# Shaping an antibody against an ACT domain protein

The target is an ACT domain-containing protein from a Gemmatimonadales bacterium, and the sequence used may cover just one domain. The binding site spans β-strands, a neighbouring helix and nearby loops.

Target sequence: MHAQYTVTALTEKENSSFLRLISAMGRHRIAIESYACSTSRSGATYKHVLTVRARPEGMRRAVKQIGGYVGVLGICYRGLEENANSEKAG

Starting antibody Fv: VH: QVQLVESGGGLVKPGGSLRLSCAASGFTFSDYEMSWVRQAPGKGLEWVGRIEYKSDGYTTDYAAPVKGRFTFSRDDSKNTLYLQMSSLKTEDTALYYCTTLLNWYFRNNKPMDYWGQGTLVTVSS VL: DIQMTQSPSSLSASVGDRVTITCRASQSISNNLNWYQQKPGKAPKFLIYAAEYLNGGVPSRFRGSGSGTDFTLTISSLQPEDFATYYCQQFNGNYFTFGQGTKVEIK

Backbone model:
């Protein structure tokens, strides 16, 4: 069974951060539905916001592993209910 | 939609006991660490404690003023967080909020993401 | 325990004003500071994480900054719905501490 999540990752301002993050999602069998990236207000980091689908039991393990990567400054996720209201996640 | 609904508050005498419940819906309850926060009338927010996931053994941490008197538990099959209070004191009088903790891995940052409306506990002779 | 001290305890301001609230930690907490808004009779609302990042849906007039021990929350143009009490909060791996709150009142 798959559920929908919003994933937020903060990374060093470096192009490889994007590629590593996306590659990690694929390795953990996390399907990306949307992706947005912006520079932090301080200008020092990238903020990545993703909507993904994944199995619940694997999501926590994946986030813990990704959070340990070089250049990842932090990562969290929020579960969205699997229904029409999931389209309002921000 | 995410909902956290606290219940079980009321009037109790010093030395008494009370059990609070927090019913959760709209999210996968077992994926979240949970916390209680209290607010005395007209005062600020005070953290009470937290309870971790099943995979971390439901480990609990308590604020010093309540350690030994309050016990957290959770029933993931019922999406419910519990707070058992004993040896209640007048200074425990507060509105008690149930919250979810947003885990940031490798940041030591745990914002309190979703909040219930609170349930009032009054400890008075 | 890490103590969090907010200043001012209260302030009066008019719609359109720029408002700045400070939060000081008794020891360094890096950027691990969160901000909350609480309107009278309501539960707190999560605003800002990791000192500077807005939670989803929070208006861009809110700005957080700081690192180490000194942090600020700024509202660039105060709106009627912003009159509330604001709290900072830290987590050090073991326990949580809130500031005492800053009440923003209508002048």
């Amino acid at each position: 069974m798959h559920a929908q999540y919003t994933v937020t990752a903060l990374t060093e301002k470096e192009n490889s951060s994007f590629l590593r993050l996306i590659s990690a999602m694929g390795r953990h069998r996390i399907a990306i539905e949307s992706y947005a990236c912006s520079t932090s207000r301080s200008g020092a980091t990238y903020k990545h916001v993703l909507t993904v689908r994944a199995r619940p039991e694997g999501m926590r393990r994946a986030v813990k592993q990704i959070g340990g990567y070089v250049g990842v400054l932090g990562i969290c996720y929020r579960g969205l209910e699997e229904n029409a209201n999931s389209e309002k996640a921000g | 939609q995410v909902q956290l609904v606290e219940s079980g508050g009321g009037l109790v005498k010093p030395g008494g006991s009370l059990r609070l419940s927090c019913a959760a819906s709209g999210f996968t309850f077992s994926d979240y660490e949970m916390s209680w926060v209290r607010q005395a009338p007209g005062k600020g927010l005070e953290w009470v404690g937290r309870i971790e996931y099943k995979s971390d053994g439901y480990t609990t941490d308590y604020a010093a003023p309540v350690k030994g008197r309050f016990t957290f538990s959770r029933d993931d099959s019922k999406n419910t967080l519990y707070l058992q209070m004993s040896s209640l004191k007048t200074e425990d009088t507060a509105l008690y909020y149930c919250t979810t903790l947003l885990n940031w891995y490798f940041r030591n940052n745990k914002p309190m993401d979703y909040w219930g409306q609170g349930t009032l506990v009054t400890v008075s002779s | 325990d890490i103590q969090m001290t907010q200043s001012p305890s209260s302030l009066s301001a008019s719609v359109g004003d720029r408002v700045t609230i400070t939060c000081r930690a008794s020891q360094s907490i890096s950027n691990n500071l969160n901000w909350y808004q609480q309107k009278p009779g309501k539960a707190p609302k999560f605003l800002i994480y990791a000192a500077e990042y807005l939670n989803g849906g929070v208006p861009s007039r809110f700005r957080g900054s700081g690192s180490g021990t000194d942090f600020t929350l700024t509202i660039s143009s105060l709106q009627p719905e912003d009159f509330a009490t604001y709290y900072c909060q830290q987590f050090n791996g073991n326990y949580f501490t809130f500031g005492q709150g800053t009440k923003v009142e209508i002048k």

The target's strands offer Leu10, the stretch from Leu73 to Cys76, and positively charged Arg78. Its helix presents Arg60, Val63 and Lys64, and a loop carries Ser40, Arg41 and Ser42.

Binder residues are marked HC (heavy chain) or LC (light chain) and numbered sequentially along each chain; unmarked residues are the target's. All structures and outcomes here are computed predictions, untested by experiment. Each mutant is made from and compared with the best design so far, called the working design.

## HC Trp104→Ile + HC Phe106→Ser

What would you expect from HC Trp104→Ile + HC Phe106→Ser?

Expect much weaker binding. In the starting design, HC Trp104 lies across Thr8, Leu10 and Gly74 to Cys76, while HC Phe106 rests on Gly67 and Gly68. The mutant cannot be placed reliably on the target. Smaller side chains probably cover this surface poorly, though neither replacement can be blamed alone.

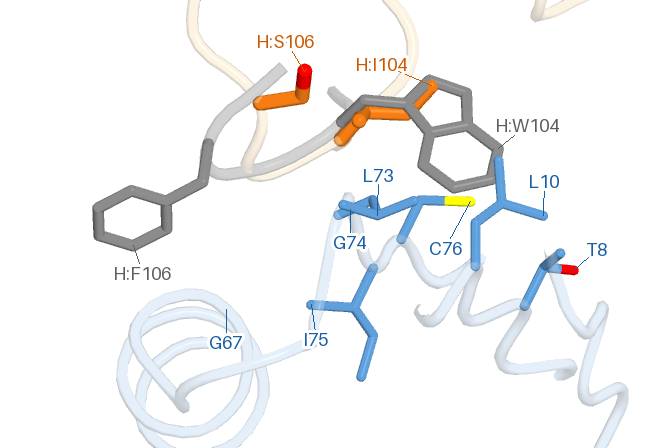
HC Trp104→Ile + HC Phe106→Ser near Leu10, Gly67 and Ile75, with old side chains gray, new ones orange and target residues blue. Here and below, any dashes link polar atoms that lie close in one sampled model; the description keeps to bonds found in a majority of the models.

## HC Thr28→Ser + HC Asn103→Glu

Up, down or flat: where does predicted binding go with HC Thr28→Ser + HC Asn103→Glu?

Up. HC Thr28 has no stable contact, whereas HC Ser28 meets Gly79 and hydrogen-bonds to Asn83 and the Glu81 backbone. HC Asn103 only grazes Ile75 and Cys76, but HC Glu103 forms a salt bridge with Arg60. The pose shifts, and HC Asp56 and HC Tyr105 also bond to that arginine. Better charge pairing may contribute, and both replacements enter the working design.

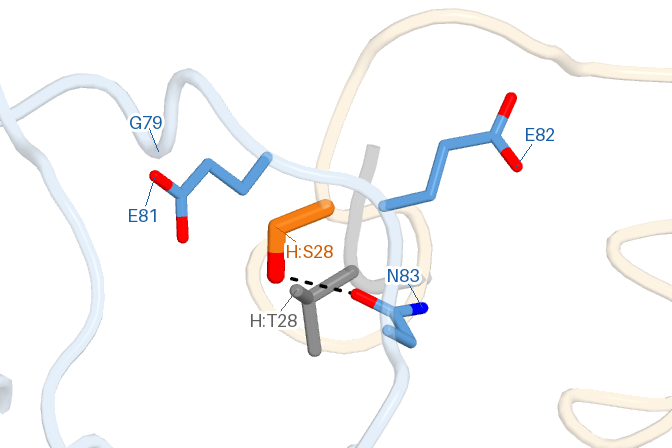
HC Thr28→Ser beside Gly79, Glu81 and Asn83.

## HC Phe27→Ile + LC Glu52→Gln

How would HC Phe27→Ile + LC Glu52→Gln change engagement with the target?

It weakens predicted engagement. LC Glu52 hydrogen-bonds to Ser42 and the backbone of Arg41 and Ser42, while glutamine merely brushes this loop, suggesting that a carboxylate suits it better. HC position 27 makes only light contact with either side chain, but neighbouring HC Ser28 loses its bond to Glu81.

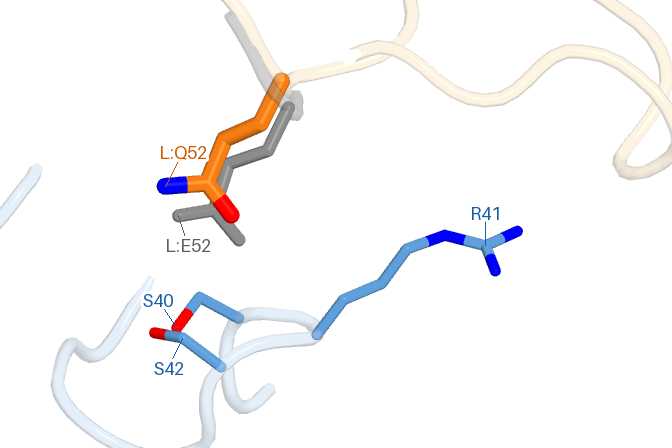
LC Glu52→Gln beside Ser40, Arg41 and Ser42.

## HC Tyr53→Asn + LC Tyr53→Ala

Assume HC Tyr53→Asn + LC Tyr53→Ala is introduced. Is binding predicted to drop?

Yes, it is predicted to drop sharply. HC Tyr53 leans on Arg60, and LC Tyr53 covers Leu10 and Ser40 while hydrogen-bonding to Thr45. No dependable pose emerges without them, plausibly because neither shorter side chain can fill the space of a ring.

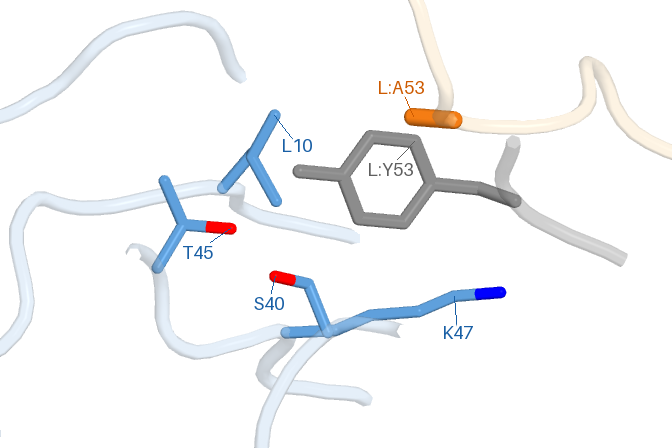
LC Tyr53→Ala with Leu10, Ser40 and Thr45.

## HC Asn108→Leu

What should you expect if HC Asn108→Leu is applied?

Expect far weaker binding. Neither side chain holds a stable contact, yet the bonds from HC Ser28 to Glu81 and from LC Glu52 to Ser42 disappear. The effect seems indirect, and local contacts do not explain it.

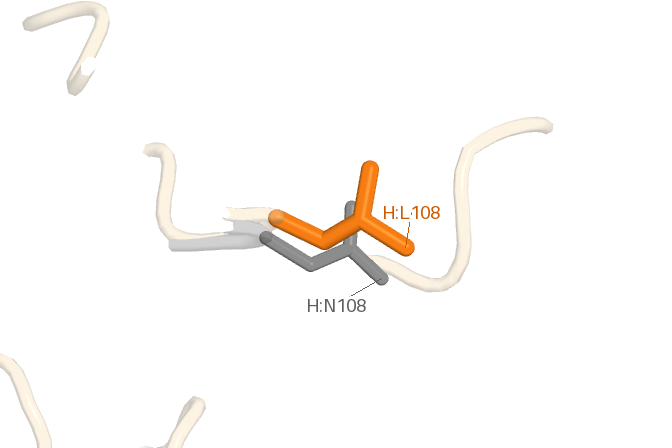
A close view of HC Asn108→Leu.

## HC Tyr105→Asp + HC Tyr114→Phe

Is modelled binding up, down or flat with HC Tyr105→Asp + HC Tyr114→Phe?

Far down, with no trustworthy pose. HC Tyr105 nestles against Val63, Lys64 and Ile75, pairs backbones with Ile75 and hydrogen-bonds to Arg60. A short, charged aspartate probably fits this largely nonpolar spot badly. HC Tyr114 only skims Arg78, but its replacement could also contribute.

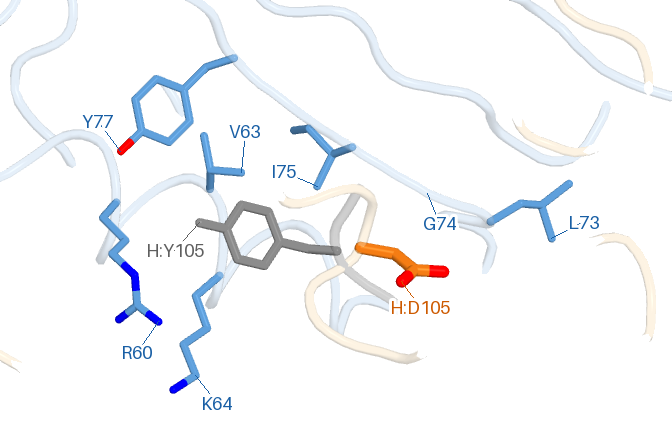
HC Tyr105→Asp among Arg60, Val63, Lys64 and Ile75.

## HC Tyr105→Arg + HC Phe106→Tyr

What does HC Tyr105→Arg + HC Phe106→Tyr do to engagement?

It greatly weakens predicted engagement and leaves the binder's placement uncertain. Arginine would bring positive charge near Arg60 and Lys64, and the new hydroxyl might crowd the surface around Gly67 where HC Phe106 sits. Either could be responsible.

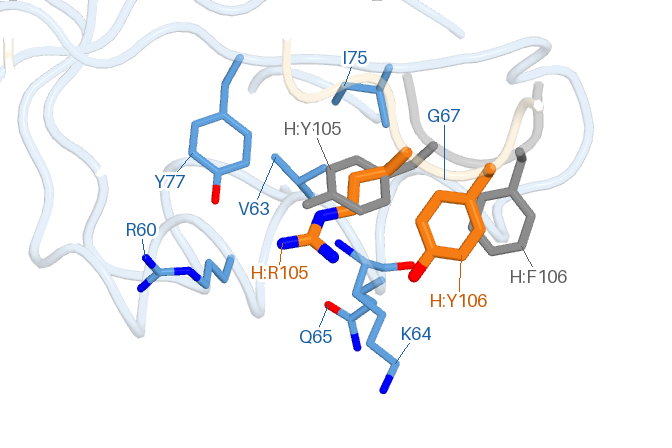
HC Tyr105→Arg + HC Phe106→Tyr near Arg60, Lys64 and Gly67.

## HC Tyr105→Leu + HC Arg107→Phe

With HC Tyr105→Leu + HC Arg107→Phe, is binding predicted to drop?

No, it is predicted to stay about level. HC Leu105 gives up the bond to Arg60 but retains the packing against Val63, Lys64 and Ile75, along with the backbone pairing. HC Phe107 stays on Leu73 and Gly74, trading arginine's bond to the Leu73 backbone for contact with Leu10. Nonpolar bulk may therefore be the main need at HC position 105. The pair is not adopted.

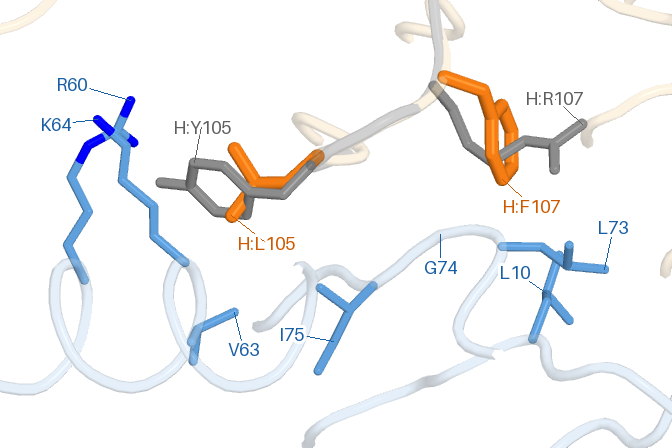
HC Tyr105→Leu + HC Arg107→Phe with Leu10, Val63, Leu73 and Ile75.

## HC Phe106→Gly + HC Asn108→Leu

What would you expect of HC Phe106→Gly + HC Asn108→Leu?

Expect stronger binding, probably. Glycine surrenders the ring's packing on Gly67 and Gly68, and HC Ser28 lets go of Gly79 and Glu81. However, HC Leu108 now settles on Leu10 and Gly74, where asparagine has no steady hold. Since the same leucine alone does badly, glycine may supply the room or flexibility it needs to reach this nonpolar patch. Both replacements are carried forward.

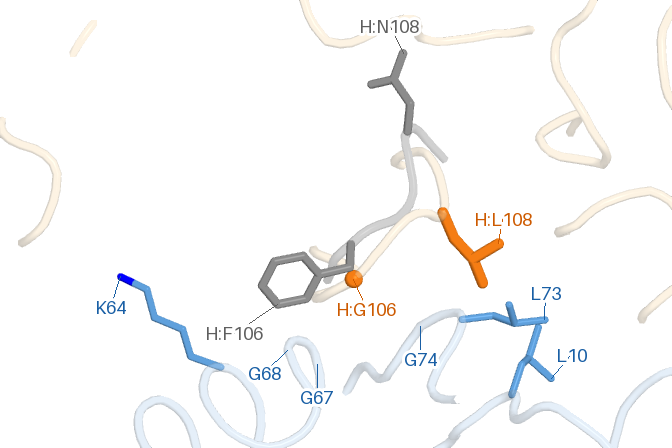
HC Phe106→Gly + HC Asn108→Leu near Leu10, Gly67 and Gly74.

## HC Gly106→Leu + LC Tyr53→Lys

Up, down or flat: how does HC Gly106→Leu + LC Tyr53→Lys affect predicted binding?

Steeply down, and no reliable pose is found. HC Gly106 hardly meets the target, but leucine could restrict its loop. Lysine would put a charge where the LC Tyr53 ring covers Leu10. The two effects cannot be separated.

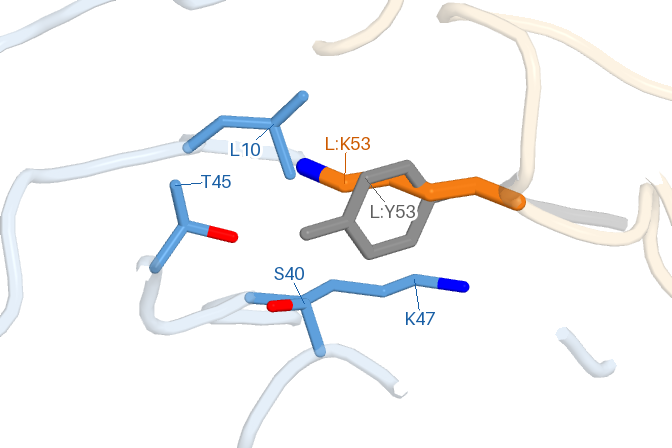
LC Tyr53→Lys, laid onto the working design's pose, near Leu10, Ser40, Thr45 and Lys47.

## HC Tyr53→Ser + HC Tyr114→Trp

How would HC Tyr53→Ser + HC Tyr114→Trp alter engagement?

It leaves predicted engagement about unchanged. Serine drops the contacts of HC Tyr53 with Arg60, while HC Trp114 presses against Arg78, which the smaller tyrosine only skims. HC Asp113 also gains packing there. Loss at one arginine may offset gain at the other, and the working design stays as it is.

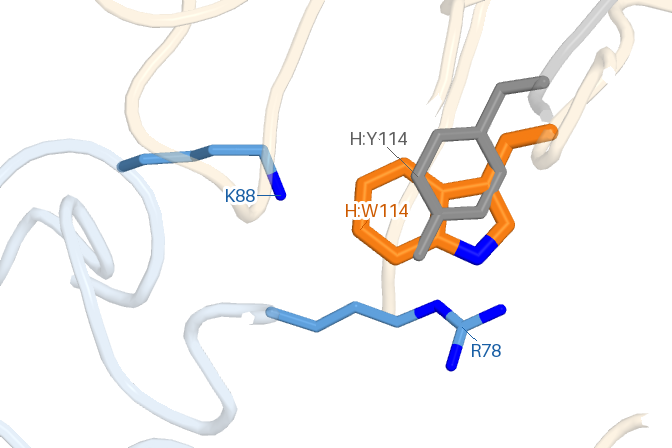
HC Tyr114→Trp with Arg78 and Lys88.

## LC Asn31→Thr

Suppose LC Asn31→Thr is introduced. Is binding predicted to drop?

No, it is predicted to rise. Neither residue at this CDR-L1 position makes a lasting contact with the target, so the contacts leave the gain unexplained. The replacement joins the working design.

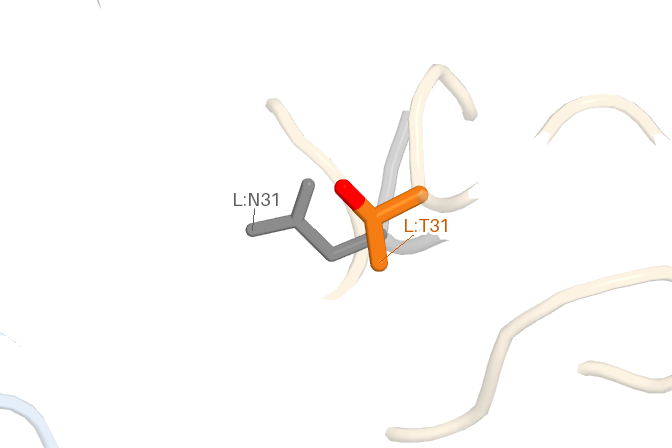
A close view of LC Asn31→Thr.

## HC Leu102→Arg

What would you expect from HC Leu102→Arg?

Expect much weaker binding. HC Leu102, in CDR-H3, lies against Cys76 and Arg78. Arginine still reaches Cys76 but sets its positive charge beside Arg78, making repulsion a likely cause. The LC Asn55 bond to Arg78 and the HC Asp56 salt bridge to Arg60 also vanish.

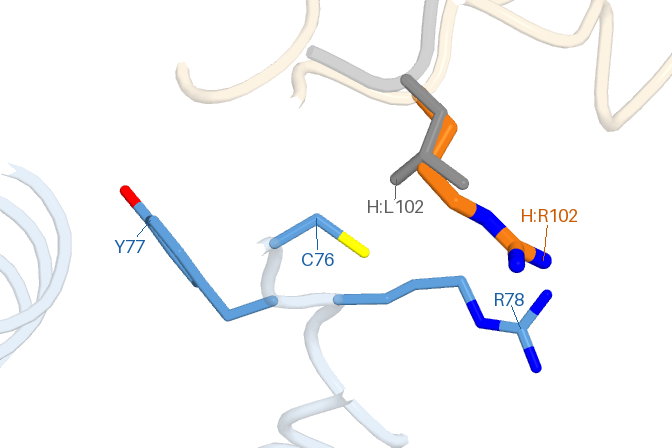
HC Leu102→Arg beside Cys76, Tyr77 and Arg78.

## HC Leu102→Tyr + LC Tyr53→Asn

Does HC Leu102→Tyr + LC Tyr53→Asn send computed binding up or down, or leave it flat?

Far down, with no convincing placement on the target. Tyrosine may be too bulky for leucine's seat on Cys76 and Arg78, and asparagine may be too short to span Leu10, Ser40 and Thr45 as LC Tyr53 does.

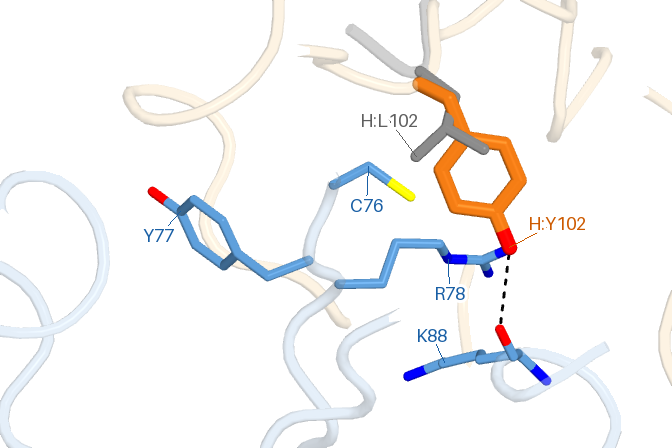
HC Leu102→Tyr near Cys76, Tyr77 and Arg78.

## HC Tyr32→Thr + HC Leu102→Arg

How does engagement respond to HC Tyr32→Thr + HC Leu102→Arg?

It is predicted to weaken greatly. Threonine loses the faint contact of HC Tyr32 with Arg78 and Gly79. HC Arg102 again sits close to Arg78, which again loses its bond to LC Asn55. Added bonds to Arg60 apparently cannot make up for the losses and the likely repulsion.

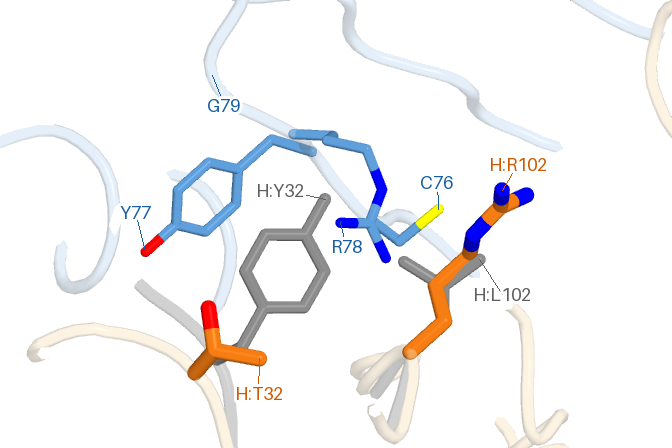
HC Tyr32→Thr + HC Leu102→Arg with Cys76, Arg78 and Gly79.

## HC Phe27→Met + HC Tyr32→Thr

Assume HC Phe27→Met + HC Tyr32→Thr is made. Is binding predicted to drop?

Yes, a drop is predicted. Both CDR-H1 rings touch the target only lightly. HC Met27 gains a backbone bond to Glu81 and HC Thr32 grazes Arg78, which swaps its bond to LC Asn55 for one to the HC Leu101 backbone. These exchanges do not clearly explain the decline; the rings may help shape the binder's loops.

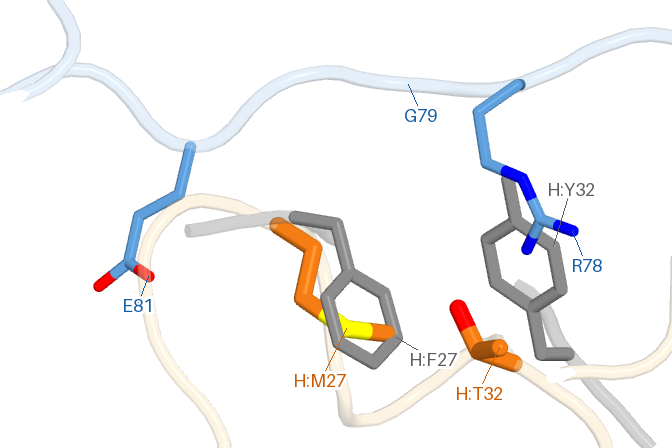
HC Phe27→Met + HC Tyr32→Thr near Arg78, Gly79 and Glu81.

## HC Phe27→Met + HC Leu101→Thr

What should you expect with HC Phe27→Met + HC Leu101→Thr?

Expect far weaker binding. Methionine loses phenylalanine's light touch on Gly79 and Glu81, while HC Thr101 brushes Arg78 where leucine has no steady contact. Bonds from HC Ser55 to Arg60 and from LC Asn55 to Arg78 disappear, perhaps because the binder's internal packing changes.

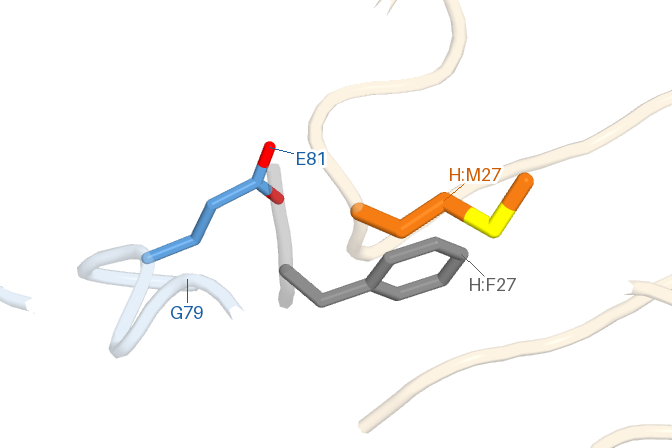
HC Phe27→Met beside Gly79 and Glu81.

## What does this target want from a binder?

The best design carries HC Thr28→Ser + HC Asn103→Glu + HC Phe106→Gly + HC Asn108→Leu + LC Asn31→Thr. It has a confidently modelled interface and is predicted to bind far better than the start.

Final sequence: VH: QVQLVESGGGLVKPGGSLRLSCAASGFSFSDYEMSWVRQAPGKGLEWVGRIEYKSDGYTTDYAAPVKGRFTFSRDDSKNTLYLQMSSLKTEDTALYYCTTLLEWYGRLNKPMDYWGQGTLVTVSS VL: DIQMTQSPSSLSASVGDRVTITCRASQSISTNLNWYQQKPGKAPKFLIYAAEYLNGGVPSRFRGSGSGTDFTLTISSLQPEDFATYYCQQFNGNYFTFGQGTKVEIK

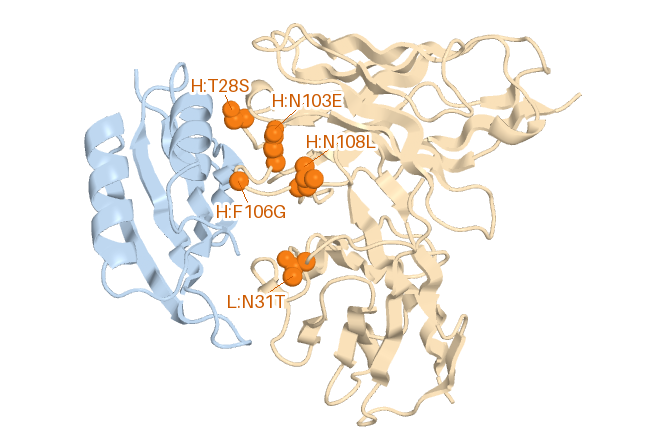
The whole final complex, with the target pale blue, the binder pale orange and side chains that differ from the start as orange spheres.

The predictions favor a nonpolar CDR-H3 core: leucine at HC position 102 against Cys76 and Arg78, broad HC Trp104 across the strands, and a bulky, uncharged residue at HC position 105 whose backbone pairs with Ile75. HC Arg107 adds a bond to the Leu73 backbone. HC Leu108 is favored together with HC Gly106, although its own packing is not a steady feature of the final model.

Around that core, they favor acidic and polar partners for the target's arginines: HC Ser55 and HC Asp56 for Arg60, and HC Asp113 and LC Asn55 for Arg78. Acidic LC Glu52 holds Ser42, and aromatic LC Tyr53 covers Leu10 while bonding to Thr45.

The clearest things to avoid are arginine at HC position 102 and HC Leu108 alongside HC Phe106. On the less direct evidence of paired replacements, the predictions also disfavor charge at HC position 105, neutralizing LC Glu52, and removing the rings of HC Trp104, HC Phe27 or LC Tyr53.